Mutations at the interface of a minibinder and a DUF736 protein

The target is a DUF736 domain-containing protein from Sphingomonadaceae, and the sequence used here may be a single domain of it. The binding site spans a set of strands, bearing both nonpolar and basic side chains, and their adjoining loops, one of them rich in glycine.

Target sequence: MNQITIGTFRRDNGSWKGRIQTLGLDAPLYLAEVDPRENEGKCPDMRVYLGDSADGLPIGEARHRPGGPGGFHIAVRIDGPLFPRPIDAMLLTAGHGDVHYLVWNRTPEPASGG

Starting design, a helical minibinder of 64 residues: HLTKKQRREVRFALYDAKDIVMAYQIRLNMPEFASQFSEKEKAEIRRLLAANQRRVKALIRMLQ

Co-folded model of the target and the binder:
């Protein structure tokens, strides 16, 4: 099983509030939309902040992926100065209203060990 | 025979296609997500998953 739920988030007006829970980070997180005029559409459309507002430490980026029958998801990358490696995850609904789950995708190990 | 710019574009498209494949795999394979869909909706998700898996293969071939 290569996919693991590592957090929960709720929509908060135009933003997202939640918590990540991993061995390396157990903390509140806040996802705030980036003004598209700043970045010409090729940049992340959200920033990830430590804490419960955009006043916190920026530790990542996120991007909406529009979707078909499953709806959209949000691709999230978290990488801060205290992290040995970036965390790549997806934020998706399980169909219960406001709650969305952050799912981590374990990087597959190379088949030959290298 | 891709240019530098074309190679970057193909790699970006490949990243996008792999991301879509994983989102559909989560929705089909993890019970907490799969339970929100009817069998008709799951069949459509399987069809789209297969289409994007073919796209991933085609994009990998372009980089060889």
């Amino acid at each position: 099983m290569n996919q693991i739920t590592i957090g929960t988030f709720r929509r908060d007006n135009g933003s997202w509030k939640g918590r990540i829970q991993t061995l390396g980070l157990d903390a509140p997180l806040y996802l705030a939309e980036v003004d598209p005029r700043e970045n010409e559409g090729k940049c992340p459309d959200m920033r990830v902040y430590l804490g419960d507002s955009a006043d916190g430490l920026p530790i990542g980026e996120a991007r909406h992926r529009p979707g078909g029958p499953g709806g959209f998801h949000i691709a999230v990358r978290i990488d801060g100065p205290l992290f040995p490696r970036p965390i790549d995850a997806m934020l998706l609904t399980a169909g219960h209203g406001d709650v969305h789950y952050l799912v981590w995708n374990r990087t597959p190990e190379p088949a030959s060990g290298g | 025979h891709l240019t530098k710019k074309q190679r970057r574009e193909v790699r970006f498209a490949l990243y996008d296609a792999k991301d879509i494949v994983m989102a559909y795999q989560i929705r089909l394979n993890m019970p907490e997500f799969a339970s929100q869909f009817s069998e008709k909706e799951k069949a459509e998700i399987r069809r789209l998953l297969a289409a994007n898996q073919r796209r991933v293969k085609a994009l990998i071939r372009m980089l060889q």

All structures and outcomes below are computed predictions about the interface, and none is measured. In the starting design, the binder's first helix lies across target Arg65, His73, Met90 and Leu92, its second meets target Ala94 and Tyr101, and its third rests against target Pro69. Each mutant is made from, and compared with, the current lead, initially the starting design.

Arg27Lys alters a first-helix arginine that hydrogen-bonds to the backbone of target Gly70, Gly71 and Phe72 and touches Leu92. The mutant's predicted engagement with the target fades. No reliable bound arrangement emerges to explain why, but keeping the positive charge is apparently not enough.

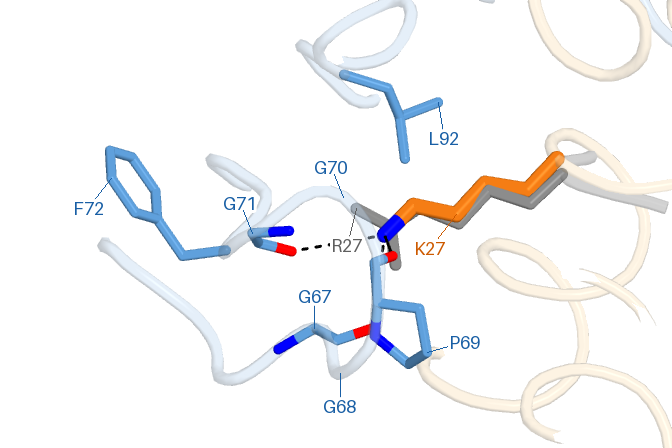
Arg27Lys beside target Gly67 to Phe72 and Leu92, with the old side chain gray, the new one orange and target residues blue. In every panel, a dashed line is a polar contact in that particular model; the text follows the consensus of the predictions, so the two can differ.

Arg27Ser puts a short polar residue in place of the same loop-binding arginine. With it, the modelled complex appears about as stable as the current lead, which is retained. Ser27 touches target Pro69, and the binder shifts to bring its Ile20 and Tyr24 against target Gly67 and Gly68, perhaps offsetting the lost hydrogen bonds.

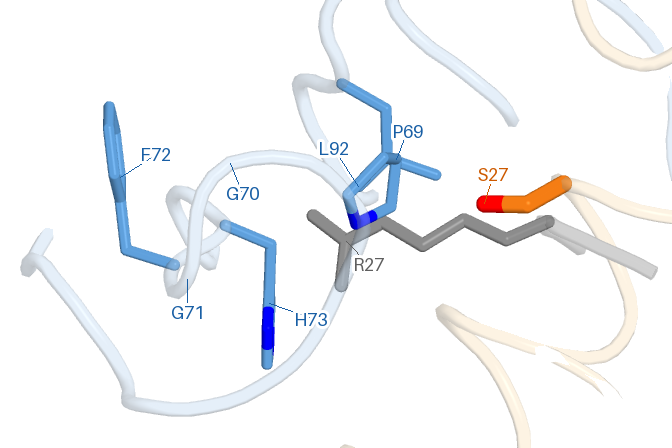
Arg27Ser beside target Pro69 to His73 and Leu92.

Ala23Thr+Glu32Lys changes a first-helix alanine lying against target His73 and Met90, and a second-helix glutamate that grazes target Thr5 and Ala94. Predicted binding is improved, and this mutant becomes the current lead. In a shifted pose, Thr23 meets target Gly67, Gly68 and Met90, while Lys32 hydrogen-bonds to target Thr5 and lies against Tyr101. Lysine's reach may help, although neither mutation is tested alone.

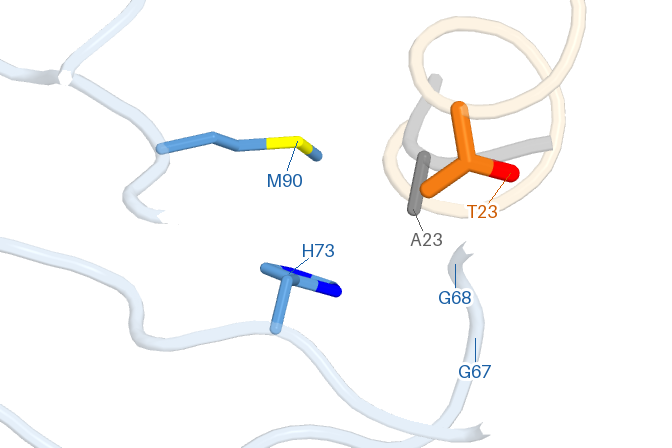
Ala23Thr with target Gly67, Gly68, His73 and Met90.

Ile26Asn replaces a first-helix residue resting on target Leu92 and Val103. Assessed against the target, the mutant shows a large loss in predicted affinity. It cannot be placed with confidence, plausibly because a polar amide gives up water without finding hydrogen-bond partners on these nonpolar side chains.

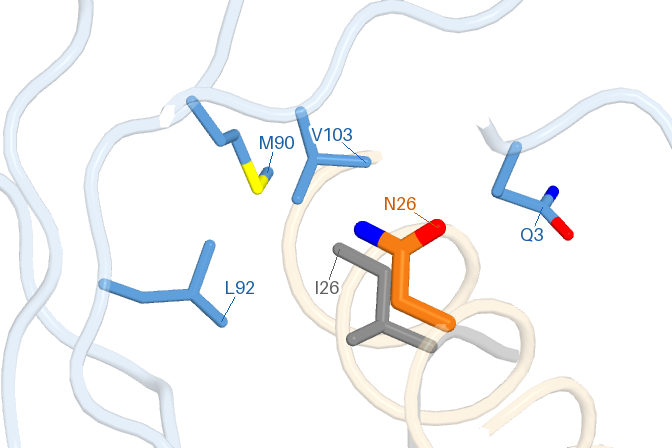
Ile26Asn laid onto the earlier design's pose, with target Gln3, Met90, Leu92 and Val103.

Tyr15Arg exchanges a first-helix ring that leans on target Arg65. Predicted engagement intensifies greatly, and the mutation is carried forward. Arg15 forms a salt bridge with target Glu61, although it also lies close to the like charges of target Arg63 and Arg77. As the binder shifts, its Asp16 gains a salt bridge to target Arg63 and its Asp19 loses one to target Arg65, so the benefit may come from a wider rearrangement of charge pairs.

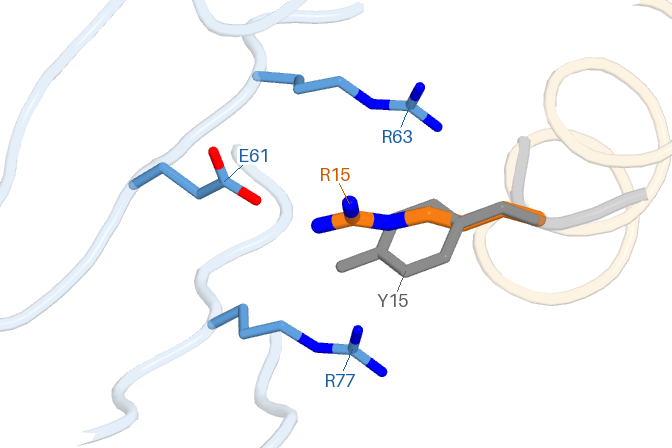
Tyr15Arg, with the old binder laid onto the new pose, near target Glu61, Arg63 and Arg77.

Lys32Arg+Phe33Lys alters the second helix, where Lys32 bonds to target Thr5 and Phe33 nestles among target Leu92, Thr93, Ala94, Tyr101 and Val103. Carrying both, the modelled complex appears far less stable than the current lead. No dependable pose results. A charge in the ring's largely nonpolar seat is a likely cause, though Arg32 may contribute.

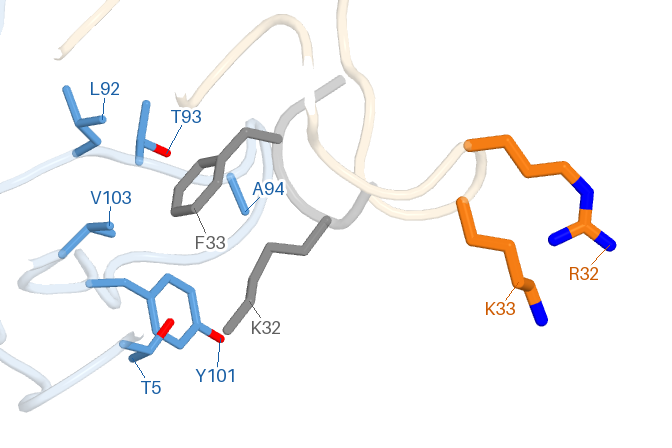
Lys32Arg+Phe33Lys laid onto the earlier design's pose, with target Thr5, Leu92 to Ala94, Tyr101 and Val103.

Thr23Asp+Phe33Ile replaces that same ring along with the threonine now touching target His73 and Leu92. Predicted binding is severely impaired, and the binder's placement is uncertain. Burying an aspartate could be costly, as could losing the broad aromatic surface, and the two effects cannot be separated.

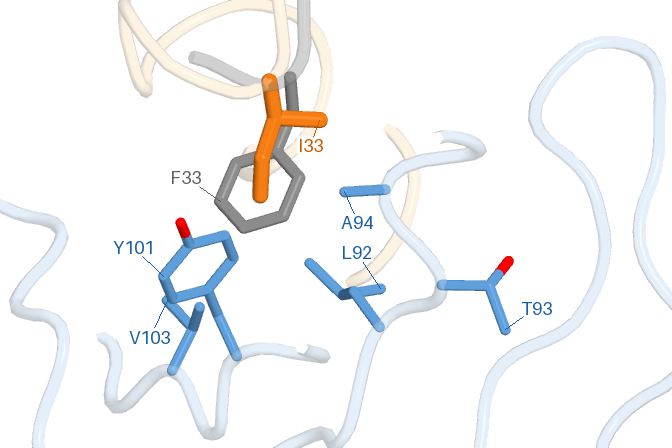
Phe33Ile among target Leu92, Thr93, Ala94, Tyr101 and Val103.

Ile20Asp+Thr23Ala changes a first-helix isoleucine that only brushes target His73, and returns the threonine beside target His73 and Leu92 to alanine. The result is a gain in computed affinity, making this the current lead. Asp20 forms a salt bridge with target Arg65 and a hydrogen bond to His73, while Ala23 fits against target His73 and Met90. A carboxylate seems well matched to this basic patch, though the credit belongs to the pair.

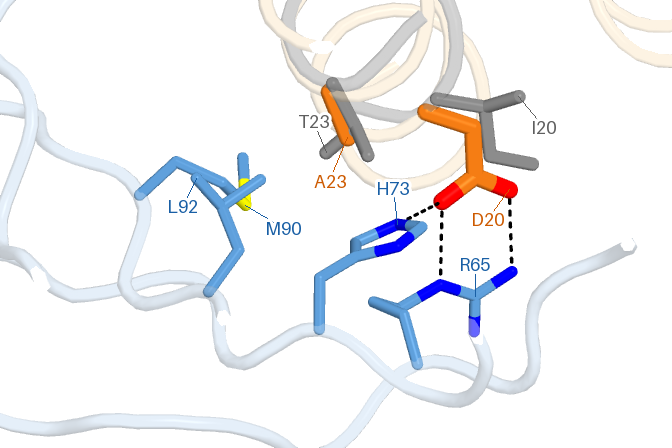
Ile20Asp+Thr23Ala with target Arg65, His73, Met90 and Leu92.

Lys4Glu+Leu48Asn involves a first-helix lysine with no lasting target contact and a third-helix leucine that skims target Gly68 and Pro69. Predicted engagement remains about steady, and neither mutation is kept. The new residues are as peripheral as the old, which probably explains the tolerance.

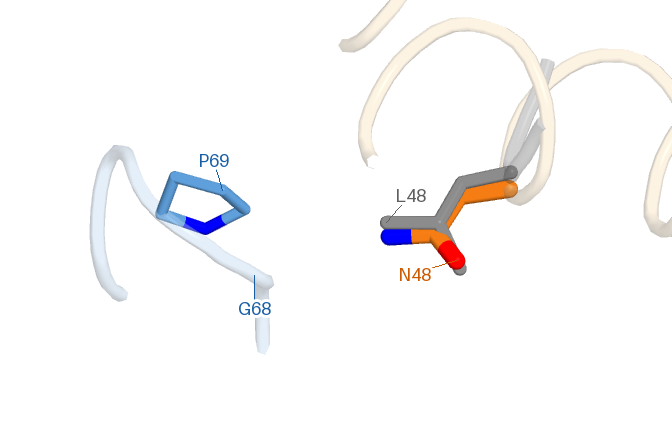
Leu48Asn near target Gly68 and Pro69.

Asp19Pro+Asp20Gly removes two first-helix aspartates, the former against target Ala75 and Met90, the latter bonded to target Arg65 and His73. The modelled complex appears much less stable than the current lead and has no trustworthy pose. Proline and glycine both tend to destabilize helices, which may compound the loss of the acidic groups.

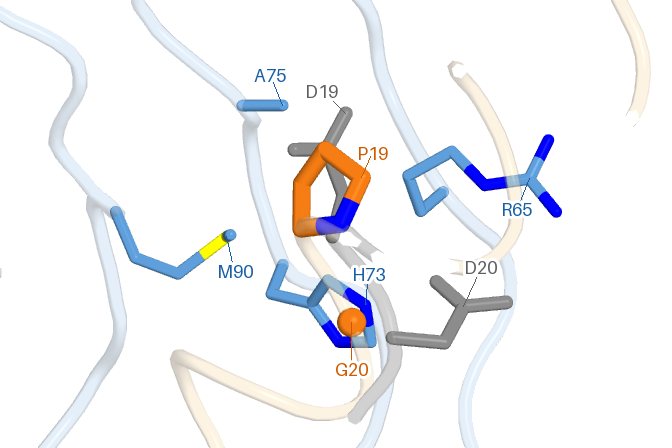
Asp19Pro+Asp20Gly laid onto the earlier design's pose, with target Arg65, His73, Ala75 and Met90.

Gln25Glu adds a charge at a first-helix position in faint contact with target Gln3. Binding is predicted to be preserved, and the current lead stands. Glu25 only grazes target Gln3 and Asn105, apparently finding no charged partner.

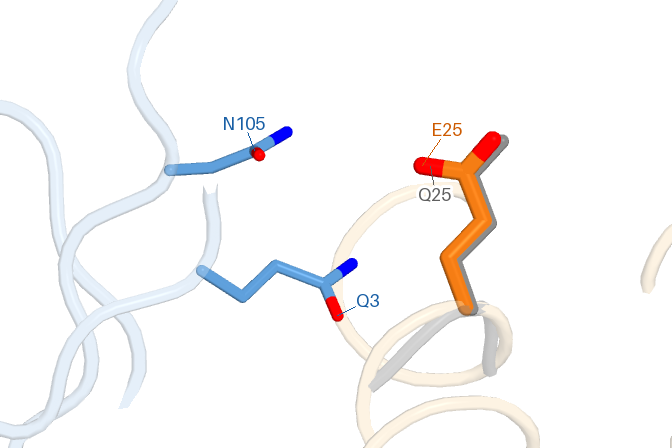
Gln25Glu near target Gln3 and Asn105.

Asn29Arg+Phe33Leu changes a first-helix residue that scarcely reaches target Gln3, together with the ring seated between target Leu92 and Tyr101. This mutant registers a loss in predicted affinity. Arg29 stays marginal, while Leu33 keeps target Leu92, Ala94 and Tyr101 but loses Thr93 and Val103. Binder Lys32 also loses its bond to target Thr5, suggesting that leucine seats the second helix less fully.

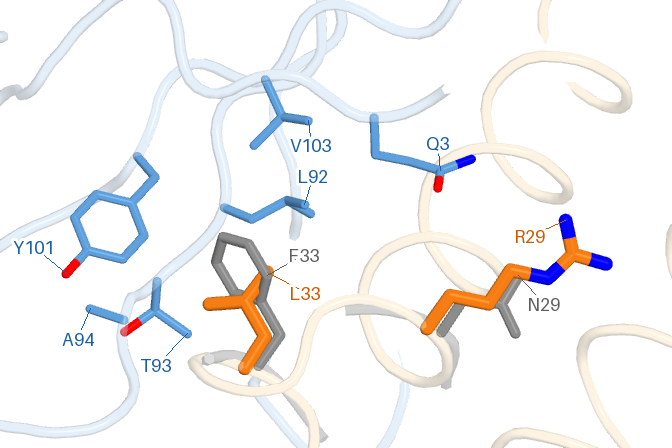
Asn29Arg+Phe33Leu with target Gln3, Leu92 to Ala94, Tyr101 and Val103.

Ala23Leu+Phe33Val enlarges the residue facing target His73 and Met90 and shrinks the one in that same nonpolar seat. Predicted engagement fades sharply. Val33 reaches only target Leu92, Leu23 meets target Gly67 and His73, and binder Asp20 and Arg27 lose their hydrogen bonds to that histidine. Underfilling at one position and crowding at the other may both matter.

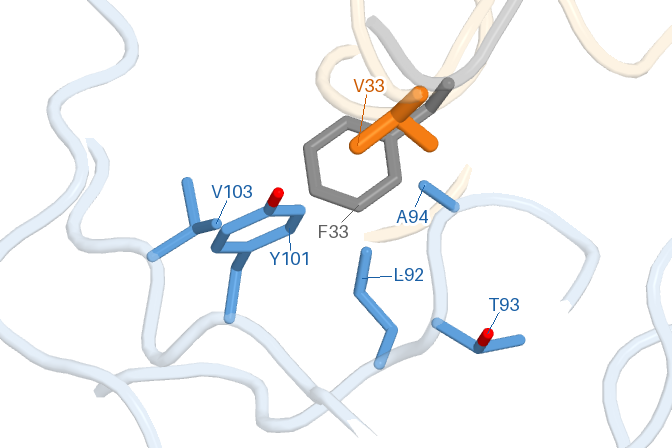
Phe33Val among target Leu92, Thr93, Ala94, Tyr101 and Val103.

Ala23Phe+Arg27Gln replaces the same alanine and the arginine that now bonds to target His73 and the backbone of Gly71 and Phe72. With these mutations, the modelled complex appears less stable than the current lead. Phe23 spreads over target Gly67, Gly68, His73, Met90 and Leu92, while Gln27 hardly reaches the loop. Binder Asp19, Gln36 and Phe37 lose contacts, so the added bulk may disturb the fit elsewhere.

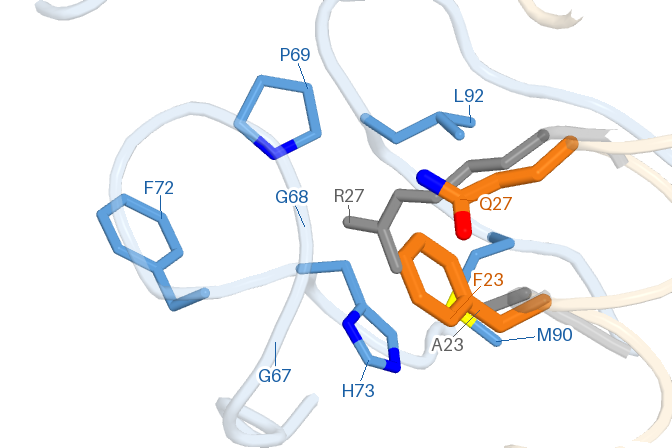
Ala23Phe+Arg27Gln with target Gly67 to Pro69, Phe72, His73, Met90 and Leu92.

Met22Val+Ile26Leu alters the first helix, where Met22 covers target Ala89, Met90, Trp104 and Asn105, and Ile26 meets target Gln3, Met90, Leu92 and Val103. Predicted binding is essentially preserved, and the pair is not adopted. Val22 retains target Met90 and Asn105, and Leu26 keeps all of isoleucine's partners, suggesting that this surface accepts different nonpolar shapes.

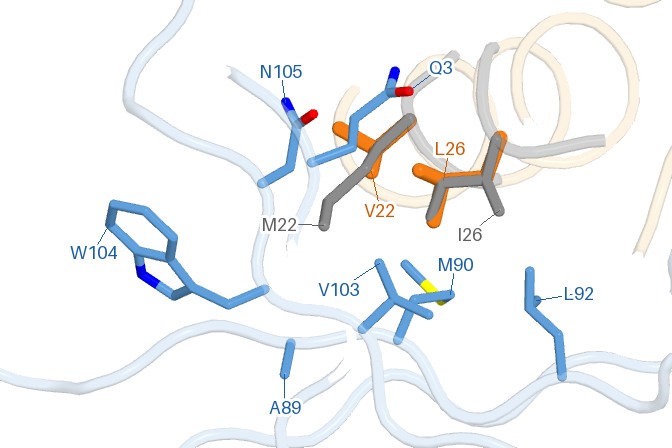
Met22Val+Ile26Leu with target Gln3, Ala89, Met90, Leu92 and Val103 to Asn105.

Arg27Gln alone replaces the arginine bonded to target Gly71, Phe72 and His73. Computed affinity shows little change, leaving the current lead in place. Gln27 merely brushes target Gly70 and Leu92, but binder Asp19 gains a possibly compensating salt bridge with target Arg63. This points to Phe23 as the liability in Ala23Phe+Arg27Gln.

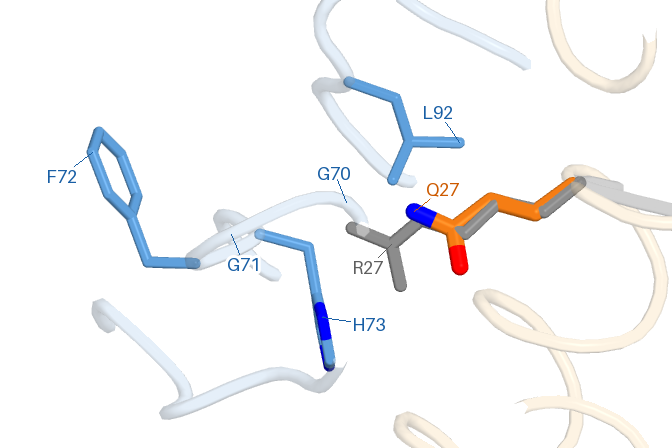
Arg27Gln beside target Gly70 to His73 and Leu92.

Asp20Pro replaces the aspartate paired with target Arg65 and His73. The mutant's predicted engagement falls steeply. Pro20 makes only glancing contact with target His73, and binder Arg27 loses its hold on that residue. Proline cannot form the salt bridge and lacks the backbone amide hydrogen a helix uses, and both probably count.

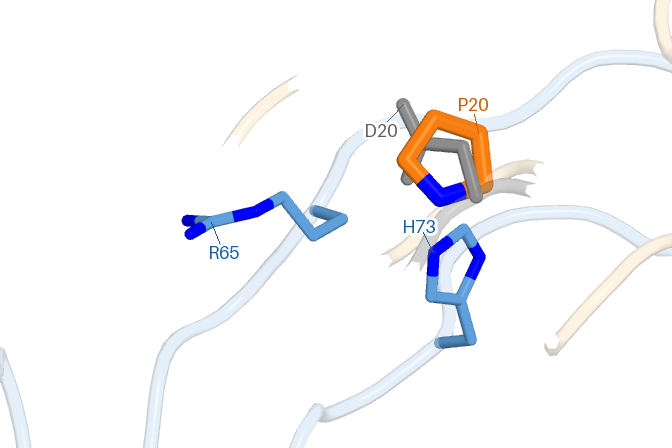
Asp20Pro with target Arg65 and His73.

The best design of the series is Tyr15Arg+Ile20Asp+Glu32Lys, with position 23 back at its original alanine. Its interface is modelled confidently, and its predicted binding is far better than that of the starting design.

Final sequence: HLTKKQRREVRFALRDAKDDVMAYQIRLNMPKFASQFSEKEKAEIRRLLAANQRRVKALIRMLQ

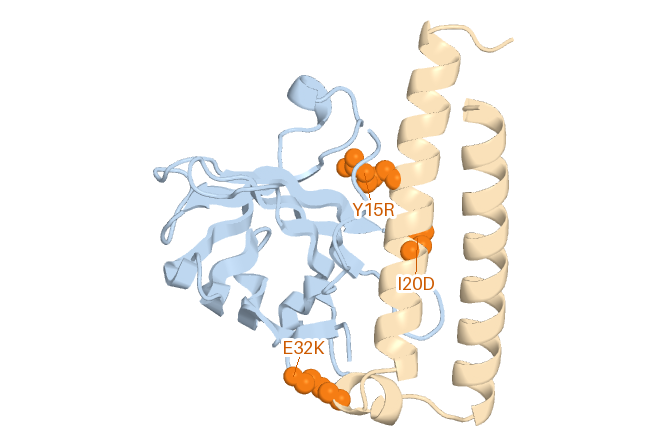
The final complex, with the target pale blue, the binder pale orange and side chains that differ from the start as orange spheres.

The predictions favor a binder that covers the target's nonpolar strand surface around Met90, Leu92, Tyr101 and Val103. Binder positions 22 and 26 suit nonpolar side chains, with valine and leucine tolerated together, whereas asparagine at 26 is strongly disfavored. Phenylalanine appears best at 33, since every mutant replacing it fares worse, although each carries a second mutation. Beside it, Lys32 reaches target Thr5 and Gln36 bonds to the target backbone, while the third helix rests on target Pro69.

Opposite target Arg63, Arg65 and His73, the predictions favor aspartates at binder positions 16 and 20. They also prefer arginine to tyrosine at 15, though Arg15 is not among the final design's steady contacts. Position 27 accepts arginine, serine or glutamine but, for unclear reasons, not lysine, and peripheral positions 4, 25 and 48 tolerate the changes tried. Position 23 appears best kept small, as alanine or threonine. The changes to avoid, on these predictions, are bulk at 23, polar groups on the nonpolar patch and proline within the first helix.